# Recognizing a basic helix on ribosome-binding factor A

A helix that mixes charged and hydrophobic side chains poses a double problem: a partner must cover the nonpolar surface while compensating every charge it takes out of water. Ribosome-binding factor A from Spirochaetota presents such a site in its arginine-rich N-terminal helix and the neighbouring loops. The binder here is an antibody Fv.

Target sequence: MNEIRLKRVESLIRDKVSSLIMMGEVKDPRVDSTITLTRVKAAGDLASARVWVSSFGGEEATQRAVKGLNNAAGFIQSRLGKEIHMRNTPKLYFSADNSIREGLMVNQLIDEVVSSTSHEDDGVN

Starting design: VH: QVQLVQSGAEVKKPGASVKVSCKGSGYTFTDHYMHWVRQAPGQRLEWIGEIGPSNRKTKYNQKFKGRVTLTVDISASTAYMELSSLRSEDTAVYYCAREYYYPFFLLIDIWGQGTLVTVSS VL: DVVMTQSPLSLPVTPGEPASISCRSSQSLLDIDGYNSLNWYLQKPGQSPQLLIYGASYRASGVPDRFSGSGSGTDFTLKISRVEAEDVGVYYCMQNTQYPFTFGQGTKVEIK

Predicted structure:
């Protein structure tokens, strides 16, 4: 698949899956509205896609959400196939977002850094 | 009915900035990338850049990257293009255009009516 | 940048007659899946562009079947089987295979 088109599919997956979660359509009790999908990476043939997850409820809530989302992955895949016009609907694999570990190392340094005008930190890469 | 409606014509002096708005209706705004394209008098169409409304990711034509900023207001279903440090050669009609995803293709299928920006002293 | 080159740049036509427009790209527009990201637009006088053809040969919704596209790789053709008065305007090819997206110079079609 062309790289530009692949990025479009990834964006659509993120949006449609987020909508399913926010509307309460994923019925696993470990999945609730505290969940944010932070990144999607799809294989070039659309056989699979990995979806990274975080929760404002913290790391334990995030791990619980990942388990619930992986348990519901088949349902989510089926709904995705009906909402996005795709040749193949990818199998979904949910993972916890690792940005907390990277941000923690930066934040430890920030505790010691002189307070200057705050600058926007683009934590999403 | 899918529609893109742009803000009105603008007259600017060299060195100023202009911000053109583009309101989408009749479709789910966050499902579709928005493109910006301009056409100087008697010239070909020129792609300026794109923005993903939900992820806020942008890609700019290198010709404009230092001077153009694309943004969105999702609650208003509106995209914006801001062009700074205007020059007389920036005089053009500026279009927003919706991208529609179709398997194997990206269609730029619906265009706004265009906004004339005139840069003169 | 991918350079898109159209010919002719001016095409006077008689209503009811066919018209043909060529577009060449400086790089192949054929992707790994065998599709070409080559699009055709019509800009009627005083109007914004409208999509006619995508993927070299597929008509956009609502486009009459007198419009057809063909070609692959670097050489593409738009044909109008019977030109009507409403078909006047400037025709552009455009590639969206890679950034930046680029347009041809345009072909002005007018009734003689």
């Amino acid at each position: 698949m062309n790289e530009i088109r692949l990025k479009r599919v990834e964006s659509l997956i993120r949006d449609k899956v987020s909508s399913l979660i926010m509307m309460g359509e994923v019925k696993d009790p470990r999945v609730d509205s505290t969940i944010t999908l932070t990144r999607v990476k799809a294989a070039g043939d659309l056989a699979s896609a990995r979806v990274w997850v975080s929760s404002f409820g913290g790391e334990e809530a995030t791990q619980r959400a990942v388990k619930g989302l992986n348990n519901a992955a088949g349902f989510i895949q089926s709904r995705l196939g009906k909402e996005i016009h795709m040749r193949n609907t990818p199998k979904l694999y949910f993972s916890a977002d690792n940005s907390i570990r990277e941000g923690l190392m930066v934040n430890q340094l920030i505790d010691e850094v002189v307070s200057s005008t705050s600058h926007e930190d683009d934590g999403v890469n | 009915q899918v529609q893109l409606v742009q803000s009105g014509a603008e007259v600017k002096k060299p060195g100023a900035s202009v911000k053109v708005s583009c309101k989408g209706s009749g479709y789910t705004f966050t499902d579709h990338y928005m493109h910006w394209v301009r056409q100087a008098p008697g010239q070909r169409l020129e792609w300026i850049g794109e923005i993903g409304p939900s992820n806020r990711k942008t890609k700019y034509n290198q010709k404009f990257k230092g001077r153009v900023t694309l943004t969105v207001d999702i609650s208003a279903s509106t995209a914006y293009m801001e062009l700074s440090s205007l020059r007389s050669e920036d005089t053009a009609v500026y279009y927003c255009a919706r991208e529609y995803y179709y398997p194997f293709f990206l269609l730029i299928d619906i265009w706004g009516q265009g906004t004339l920006v005139t840069v003169s002293s | 940048d991918v350079v898109m080159t159209q010919s002719p740049l001016s095409l006077p036509v008689t209503p009811g007659e066919p018209a043909s427009i060529s577009c060449r790209s400086s790089q192949s527009l054929l992707d790994i899946d065998g599709y070409n990201s080559l699009n055709w637009y019509l800009q009627k006088p005083g109007q914004s562009p409208q999509l006619l053809i995508y993927g070299a040969s597929y008509r956009a919704s609502g486009v009459p079947d007198r419009f057809s596209g063909s070609g692959s790789g670097t050489d593409f053709t738009l044909k109008i089987s019977r030109v009507e008065a409403e078909d006047v305007g400037v025709y552009y090819c455009m590639q969206n295979t890679q950034y930046p997206f680029t347009f041809g110079q345009g072909t002005k079609v007018e009734i003689k």

All structures and binding effects described here are computed predictions, not measurements. Numbering runs sequentially along each chain and follows no antibody scheme. Binder residues are labelled heavy or light, and unlabelled residues belong to the target.

At the start, heavy Glu50 and heavy Glu99 form salt bridges with Arg8, light Asp31 with Arg5, and heavy Asp31 with Lys16. CDR-H3 lies against the helix and the loop around His85, while CDR-L3 covers Ile4.

## 1. Heavy Y33Q and light Y99S

Heavy Tyr33 rests against Arg8, and light Tyr99 against Ile4. With glutamine and serine in their places, the binder ends up with far worse predicted binding, and the starting design stays. No reliable pose emerges. Losing two aromatic surfaces is a plausible cause, though their shares cannot be separated.

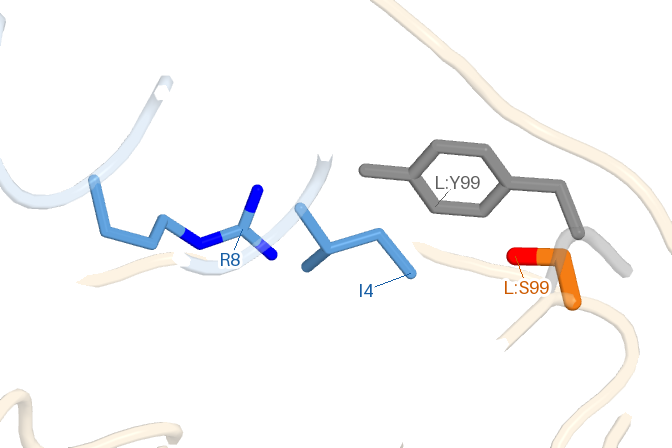
Light Y99S near Ile4 and Arg8, with the old side chain gray, the new one orange and target residues blue. Only one of the repeated predictions is pictured each time, with dashes for its possible hydrogen bonds; the text counts only contacts that most of the models share.

## 2. Light I32D

Light Ile32, in CDR-L1, lies against Met1. When aspartate is evaluated here, the mutant is predicted to bind more tightly and becomes the running best. The new side chain makes no lasting contact, so direct interactions do not explain the gain. An extra negative charge may simply suit this basic region.

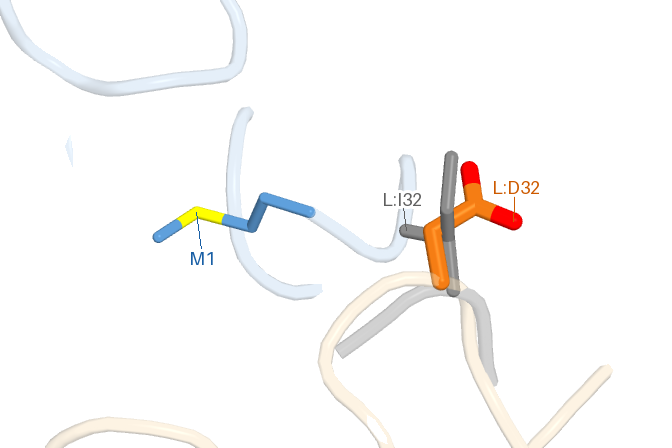
Light I32D beside the target's Met1.

## 3. Heavy F105W and light Q98I

Heavy Phe105 only grazes Arg5, as light Gln98 does Ile4. Changing them to tryptophan and isoleucine is likely a setback for predicted binding, and the pair is dropped. Both new residues remain marginal, while heavy Tyr101 gains contact with Ile84 and heavy Phe104 with Met1. These contacts leave the decline unexplained.

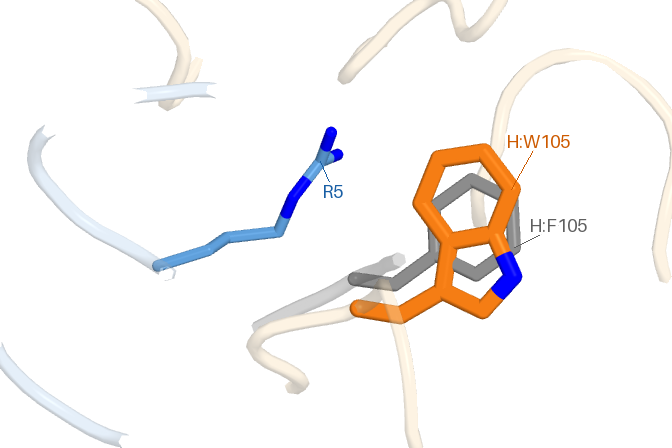
Heavy F105W near Arg5, with the old binder laid onto the new pose.

## 4. Heavy L106I

Heavy Leu106, in CDR-H3, sits against Ile4, Arg5 and Arg8. Modelling its isomer, isoleucine, suggests poorer binding, so leucine stays. Isoleucine meets the same three residues, but heavy Phe104 loses contact with Arg87. Branching closer to the backbone may disturb the loop's fit.

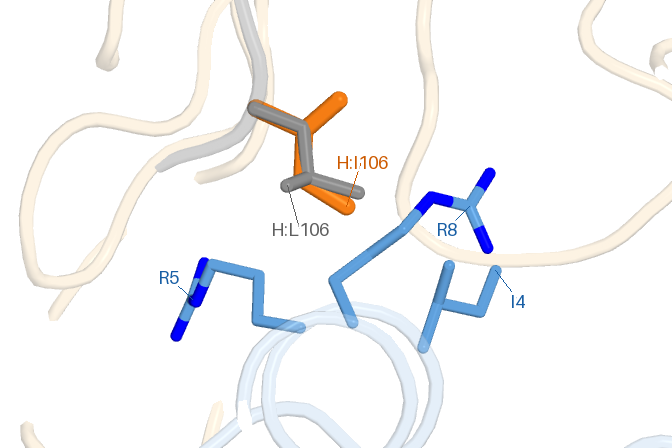
Heavy L106I among Ile4, Arg5 and Arg8, with the old binder laid onto the new pose.

## 5. Heavy G52K

Heavy Gly52, in CDR-H2, has no consistent contact with the target. With lysine here, the binder ends up binding better in the prediction, and the substitution is carried forward.

Heavy Lys52 forms a salt bridge with Asp15. The pose shifts, bringing heavy Tyr101 against Arg8 and moving heavy Phe104 from Arg87 to Arg5, while heavy Asp31 parts from Lys16. The new ion pair, which glycine cannot offer, probably outweighs these losses.

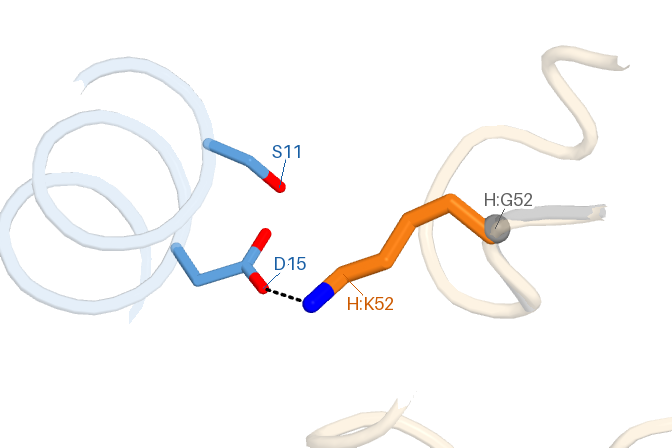
Heavy G52K near Ser11 and Asp15, with the old binder laid onto the new pose.

## 6. Heavy F104L

Heavy Phe104 leans on Arg5 and also hydrogen-bonds to it through the binder's backbone. The leucine mutant is computed to bind about as tightly as the running best and is not adopted. That hydrogen bond survives, but the packing goes, as does a bond from the light Thr97 backbone to Asn2. The ring seems dispensable in this setting.

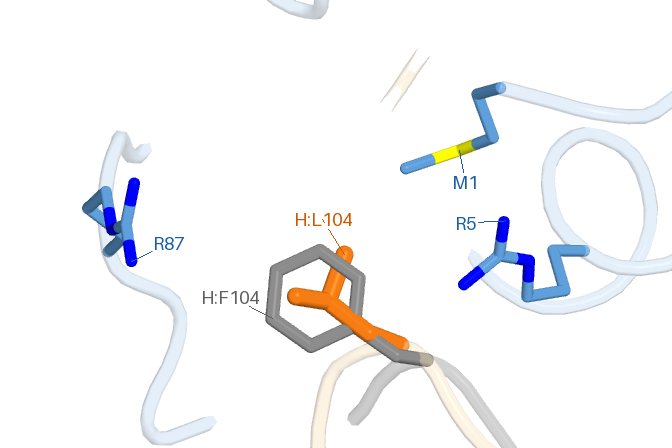
Heavy F104L with Met1, Arg5 and Arg87.

## 7. Heavy Y33D and heavy T58R

Heavy Tyr33 covers part of Arg8, while heavy Thr58 brushes Asp122. Substituting aspartate and arginine is predicted to be a large setback, and the running best stands. Both new charges look complementary on paper, yet the mutant finds no dependable pose. Suspicion falls again on losing heavy Tyr33, although neither mutant isolates that change.

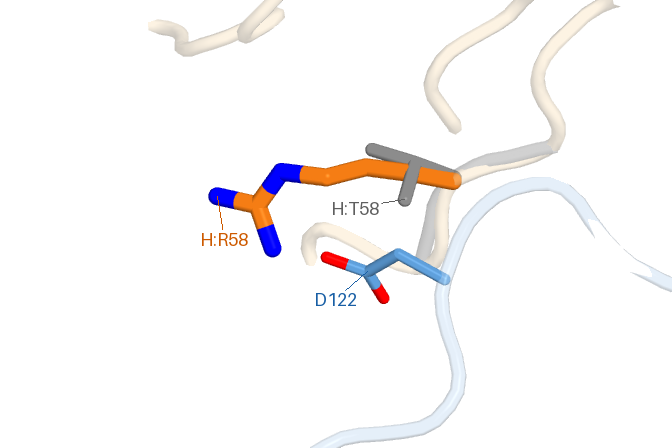
Heavy T58R near Asp122, with the mutant laid onto the earlier design's pose.

## 8. Light D32I and light Y99M

Light Asp32 skims Met1, and light Tyr99 both contacts Ile4 and hydrogen-bonds to Arg8. Modelling isoleucine and methionine in their places suggests much poorer binding, and neither is kept.

In a shifted pose, light Ile32 meets Met1, and light Met99 keeps the Ile4 contact without the bond to Arg8. Both the missing hydroxyl and the reversal of an earlier favourable substitution may contribute.

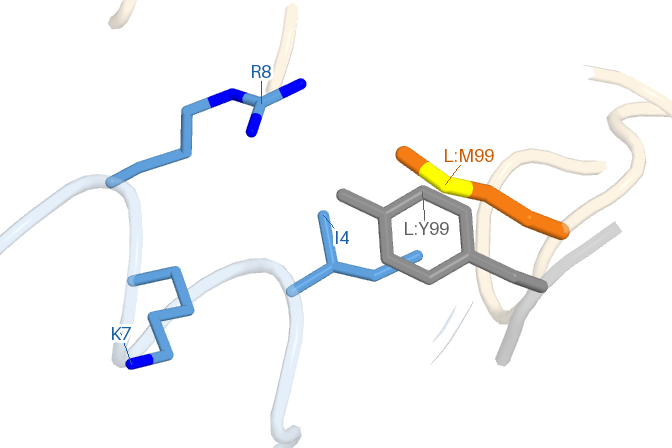
Light Y99M with Ile4, Lys7 and Arg8.

## 9. Light Q98E

Light Gln98, in CDR-L3, makes only glancing contact with Ile4. With glutamate, predicted binding ends up about where it was, and glutamine stays. The new acid is equally peripheral, while Arg5 loses its contact with heavy Phe104 and its salt bridge with light Asp33. Added negative charge apparently does not help everywhere.

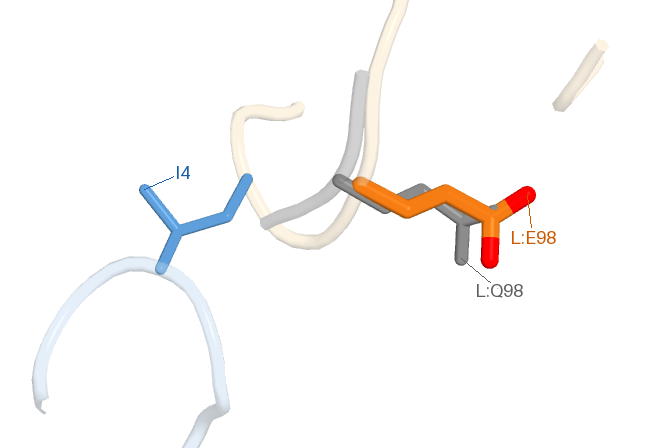
Light Q98E beside Ile4.

## 10. Light D33I

Light Asp33 forms salt bridges with both Arg5 and Arg87. When isoleucine is evaluated, the mutant is predicted to bind far more loosely than the running best and is set aside.

Isoleucine scarcely reaches Arg5 and cannot compensate either arginine, which probably explains the loss. New contacts elsewhere, including heavy Asp31 with Lys16 and light Ser37 with Arg5, do not make up for it.

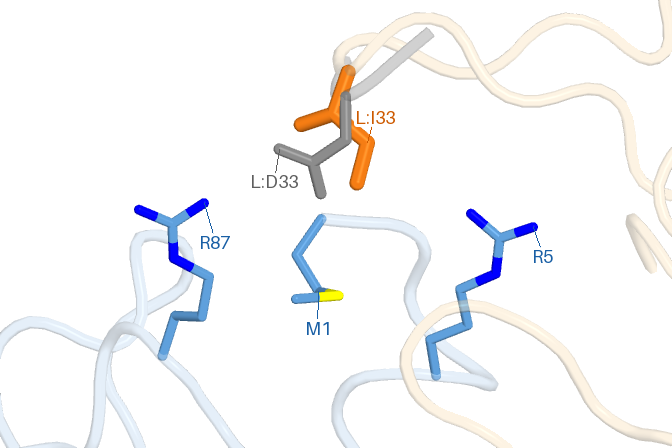
Light D33I with Met1, Arg5 and Arg87.

## 11. Heavy K52L

Heavy Lys52 pairs with Asp15. Leucine in its place is expected to be a setback, so lysine remains. Leucine only brushes Ser11 and Asp15, and the pose shifts, restoring the bridge from heavy Asp31 to Lys16. Since lysine outperforms both glycine and leucine, its charge probably matters more than its bulk.

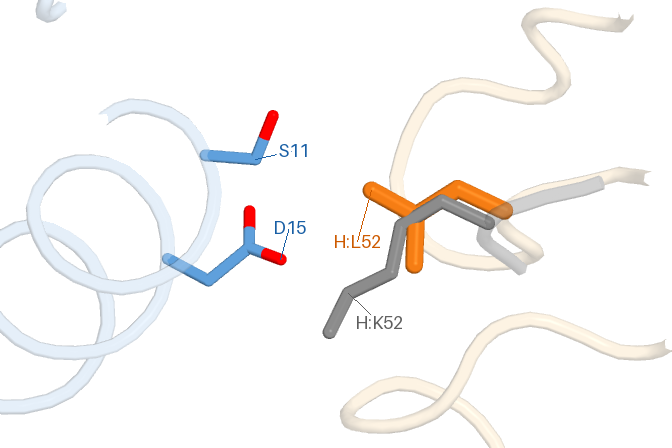
Heavy K52L near Ser11 and Asp15.

## 12. Heavy Y101F

Heavy Tyr101, in CDR-H3, lies against Arg8 and Leu12. Modelling phenylalanine, which lacks only the hydroxyl, suggests better binding, and this mutant becomes the running best.

The ring now meets Arg8 and Val9 in a shifted pose. Heavy Phe104 trades its packing against Arg5 for Met1 and Leu46, and light Asp31 gains Met1, although heavy Leu106 leaves Arg5. A less polar ring may settle more easily onto this hydrophobic patch.

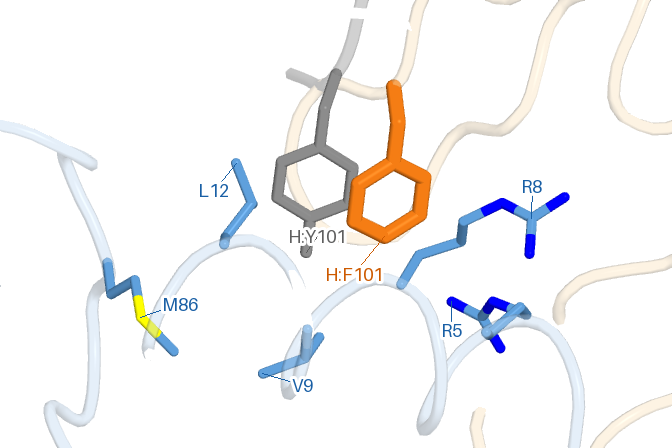
Heavy Y101F with Arg5, Arg8, Val9, Leu12 and Met86.

## 13. Heavy K57E

Heavy Lys57, in CDR-H2, has no regular partner on the target. With its charge reversed, the binder ends up with much the same predicted affinity, and lysine is retained. Glutamate forms a salt bridge with Arg14, but heavy Ser54 loses its hydrogen bond to Asp15. The two changes may cancel.

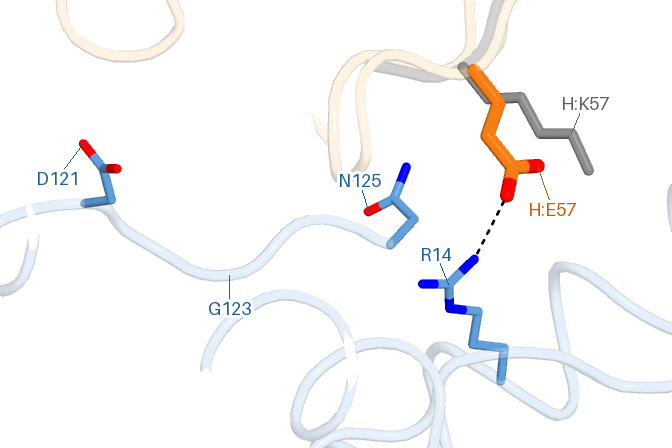
Heavy K57E with Arg14, Asp121, Gly123 and Asn125.

## 14. Heavy L106F and light F101Y

Heavy Leu106 now contacts Arg8, and light Phe101 contacts Ile4. With phenylalanine and tyrosine respectively, the mutant is computed to be a far looser binder than the running best and is discarded.

Heavy Phe106 reaches Arg8, Val9 and Leu12, while light Tyr101 keeps Ile4 and adds a hydrogen bond to Arg8. However, the pose shifts, heavy Phe101 loses Arg8 and Val9, and heavy Ser54 loses Asp15. The two heavy-chain rings may compete for one surface, though either substitution could be responsible.

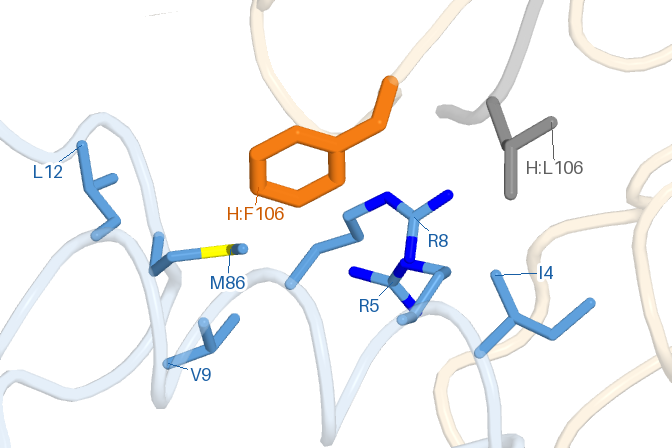
Heavy L106F with Ile4, Arg5, Arg8, Val9, Leu12 and Met86.

## 15. Heavy F101I

Heavy Phe101 covers Arg8 and Val9. Isoleucine here is predicted to be a major setback, and the ring stays. Isoleucine contacts Arg8 and Leu12 in a shifted pose that gains some contacts but separates heavy Glu50 from Lys7 and heavy Phe104 from Leu46. Taken with the tyrosine result, this suggests that the position rewards a flat ring as well as low polarity.

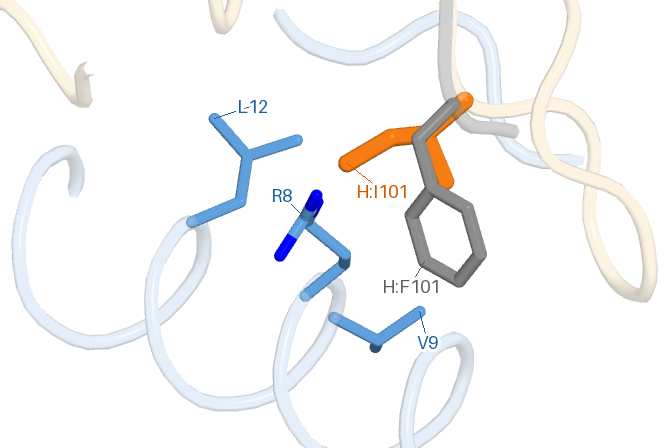
Heavy F101I with Arg8, Val9 and Leu12, with the old binder laid onto the new pose.

## 16. Heavy P103L and heavy F104L

Heavy Pro103 touches Leu12 and Ile84. Heavy Phe104 touches Met1 and Leu46, and its backbone hydrogen-bonds to Arg5. Modelling leucine at both positions suggests better binding, and the pair is kept.

Heavy Leu103 makes a backbone-to-backbone hydrogen bond with His85, and heavy Leu104 adds Met86 to its predecessor's contacts. Heavy Tyr102 regains His85, heavy Leu106 regains Ile4, and heavy Asp31 regains Lys16. Replacing proline frees a backbone NH and may let the loop relax. Heavy F104L alone is neutral in an earlier background, so the credit here belongs to the pair.

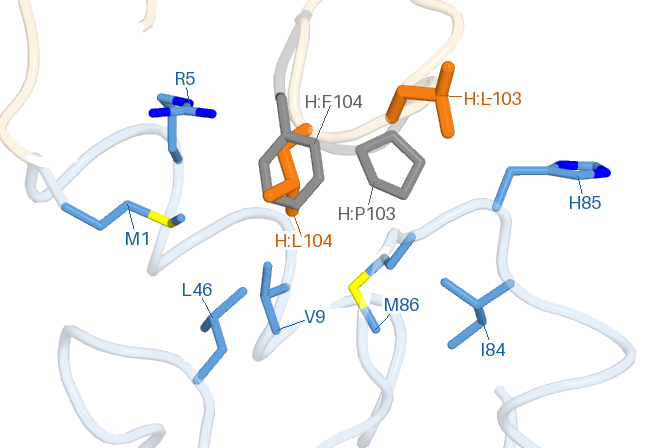
Heavy P103L and heavy F104L with Met1, Arg5, Val9, Leu46, Ile84, His85 and Met86.

## The resulting design

The best design overall is mutant 16, which carries light I32D and heavy G52K, Y101F, P103L and F104L. It is predicted to bind far better than the start, with a confidently modelled interface.

Final design: VH: QVQLVQSGAEVKKPGASVKVSCKGSGYTFTDHYMHWVRQAPGQRLEWIGEIKPSNRKTKYNQKFKGRVTLTVDISASTAYMELSSLRSEDTAVYYCAREYFYLLFLLIDIWGQGTLVTVSS VL: DVVMTQSPLSLPVTPGEPASISCRSSQSLLDDDGYNSLNWYLQKPGQSPQLLIYGASYRASGVPDRFSGSGSGTDFTLKISRVEAEDVGVYYCMQNTQYPFTFGQGTKVEIK

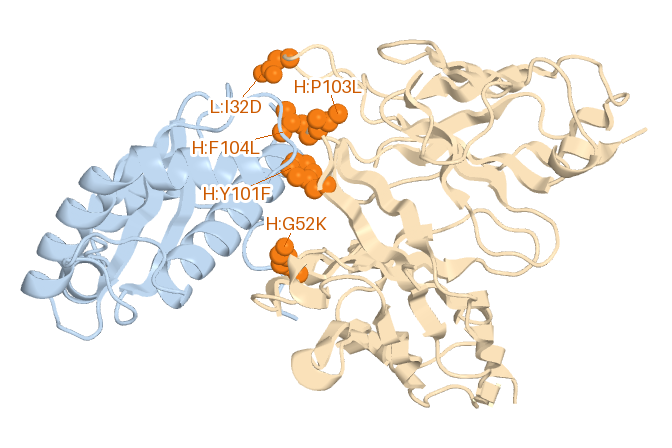
The whole final complex, with the target pale blue, the binder pale orange and side chains that differ from the start as orange spheres.

## What this target wants from a binder

The predictions favour well-placed charges. Acids at heavy 50 and 99 meet Arg8, acids at light 31 and 33 meet Arg5, and lysine at heavy 52 meets Asp15. Of these, only light 33 and heavy 52 are tested directly. Aspartate is also preferred to isoleucine at light 32, where it ultimately hydrogen-bonds to the Met1 backbone.

For the nonpolar surface, they favour phenylalanine at heavy 101 over Arg8, Val9 and Leu12, leucine at heavy 106 against the helix, and paired leucines at heavy 103 and 104 beside His85 and Met86. Heavy Tyr33 on Arg8, and light Tyr99 and light Phe101 on Ile4, appear worth keeping, though the evidence comes from double mutants.

They argue against replacing paired charges with hydrocarbon, trading interface rings for smaller side chains, or putting isoleucine at heavy 106. An extra contact is no assurance of better predicted binding, because it can come at the expense of another.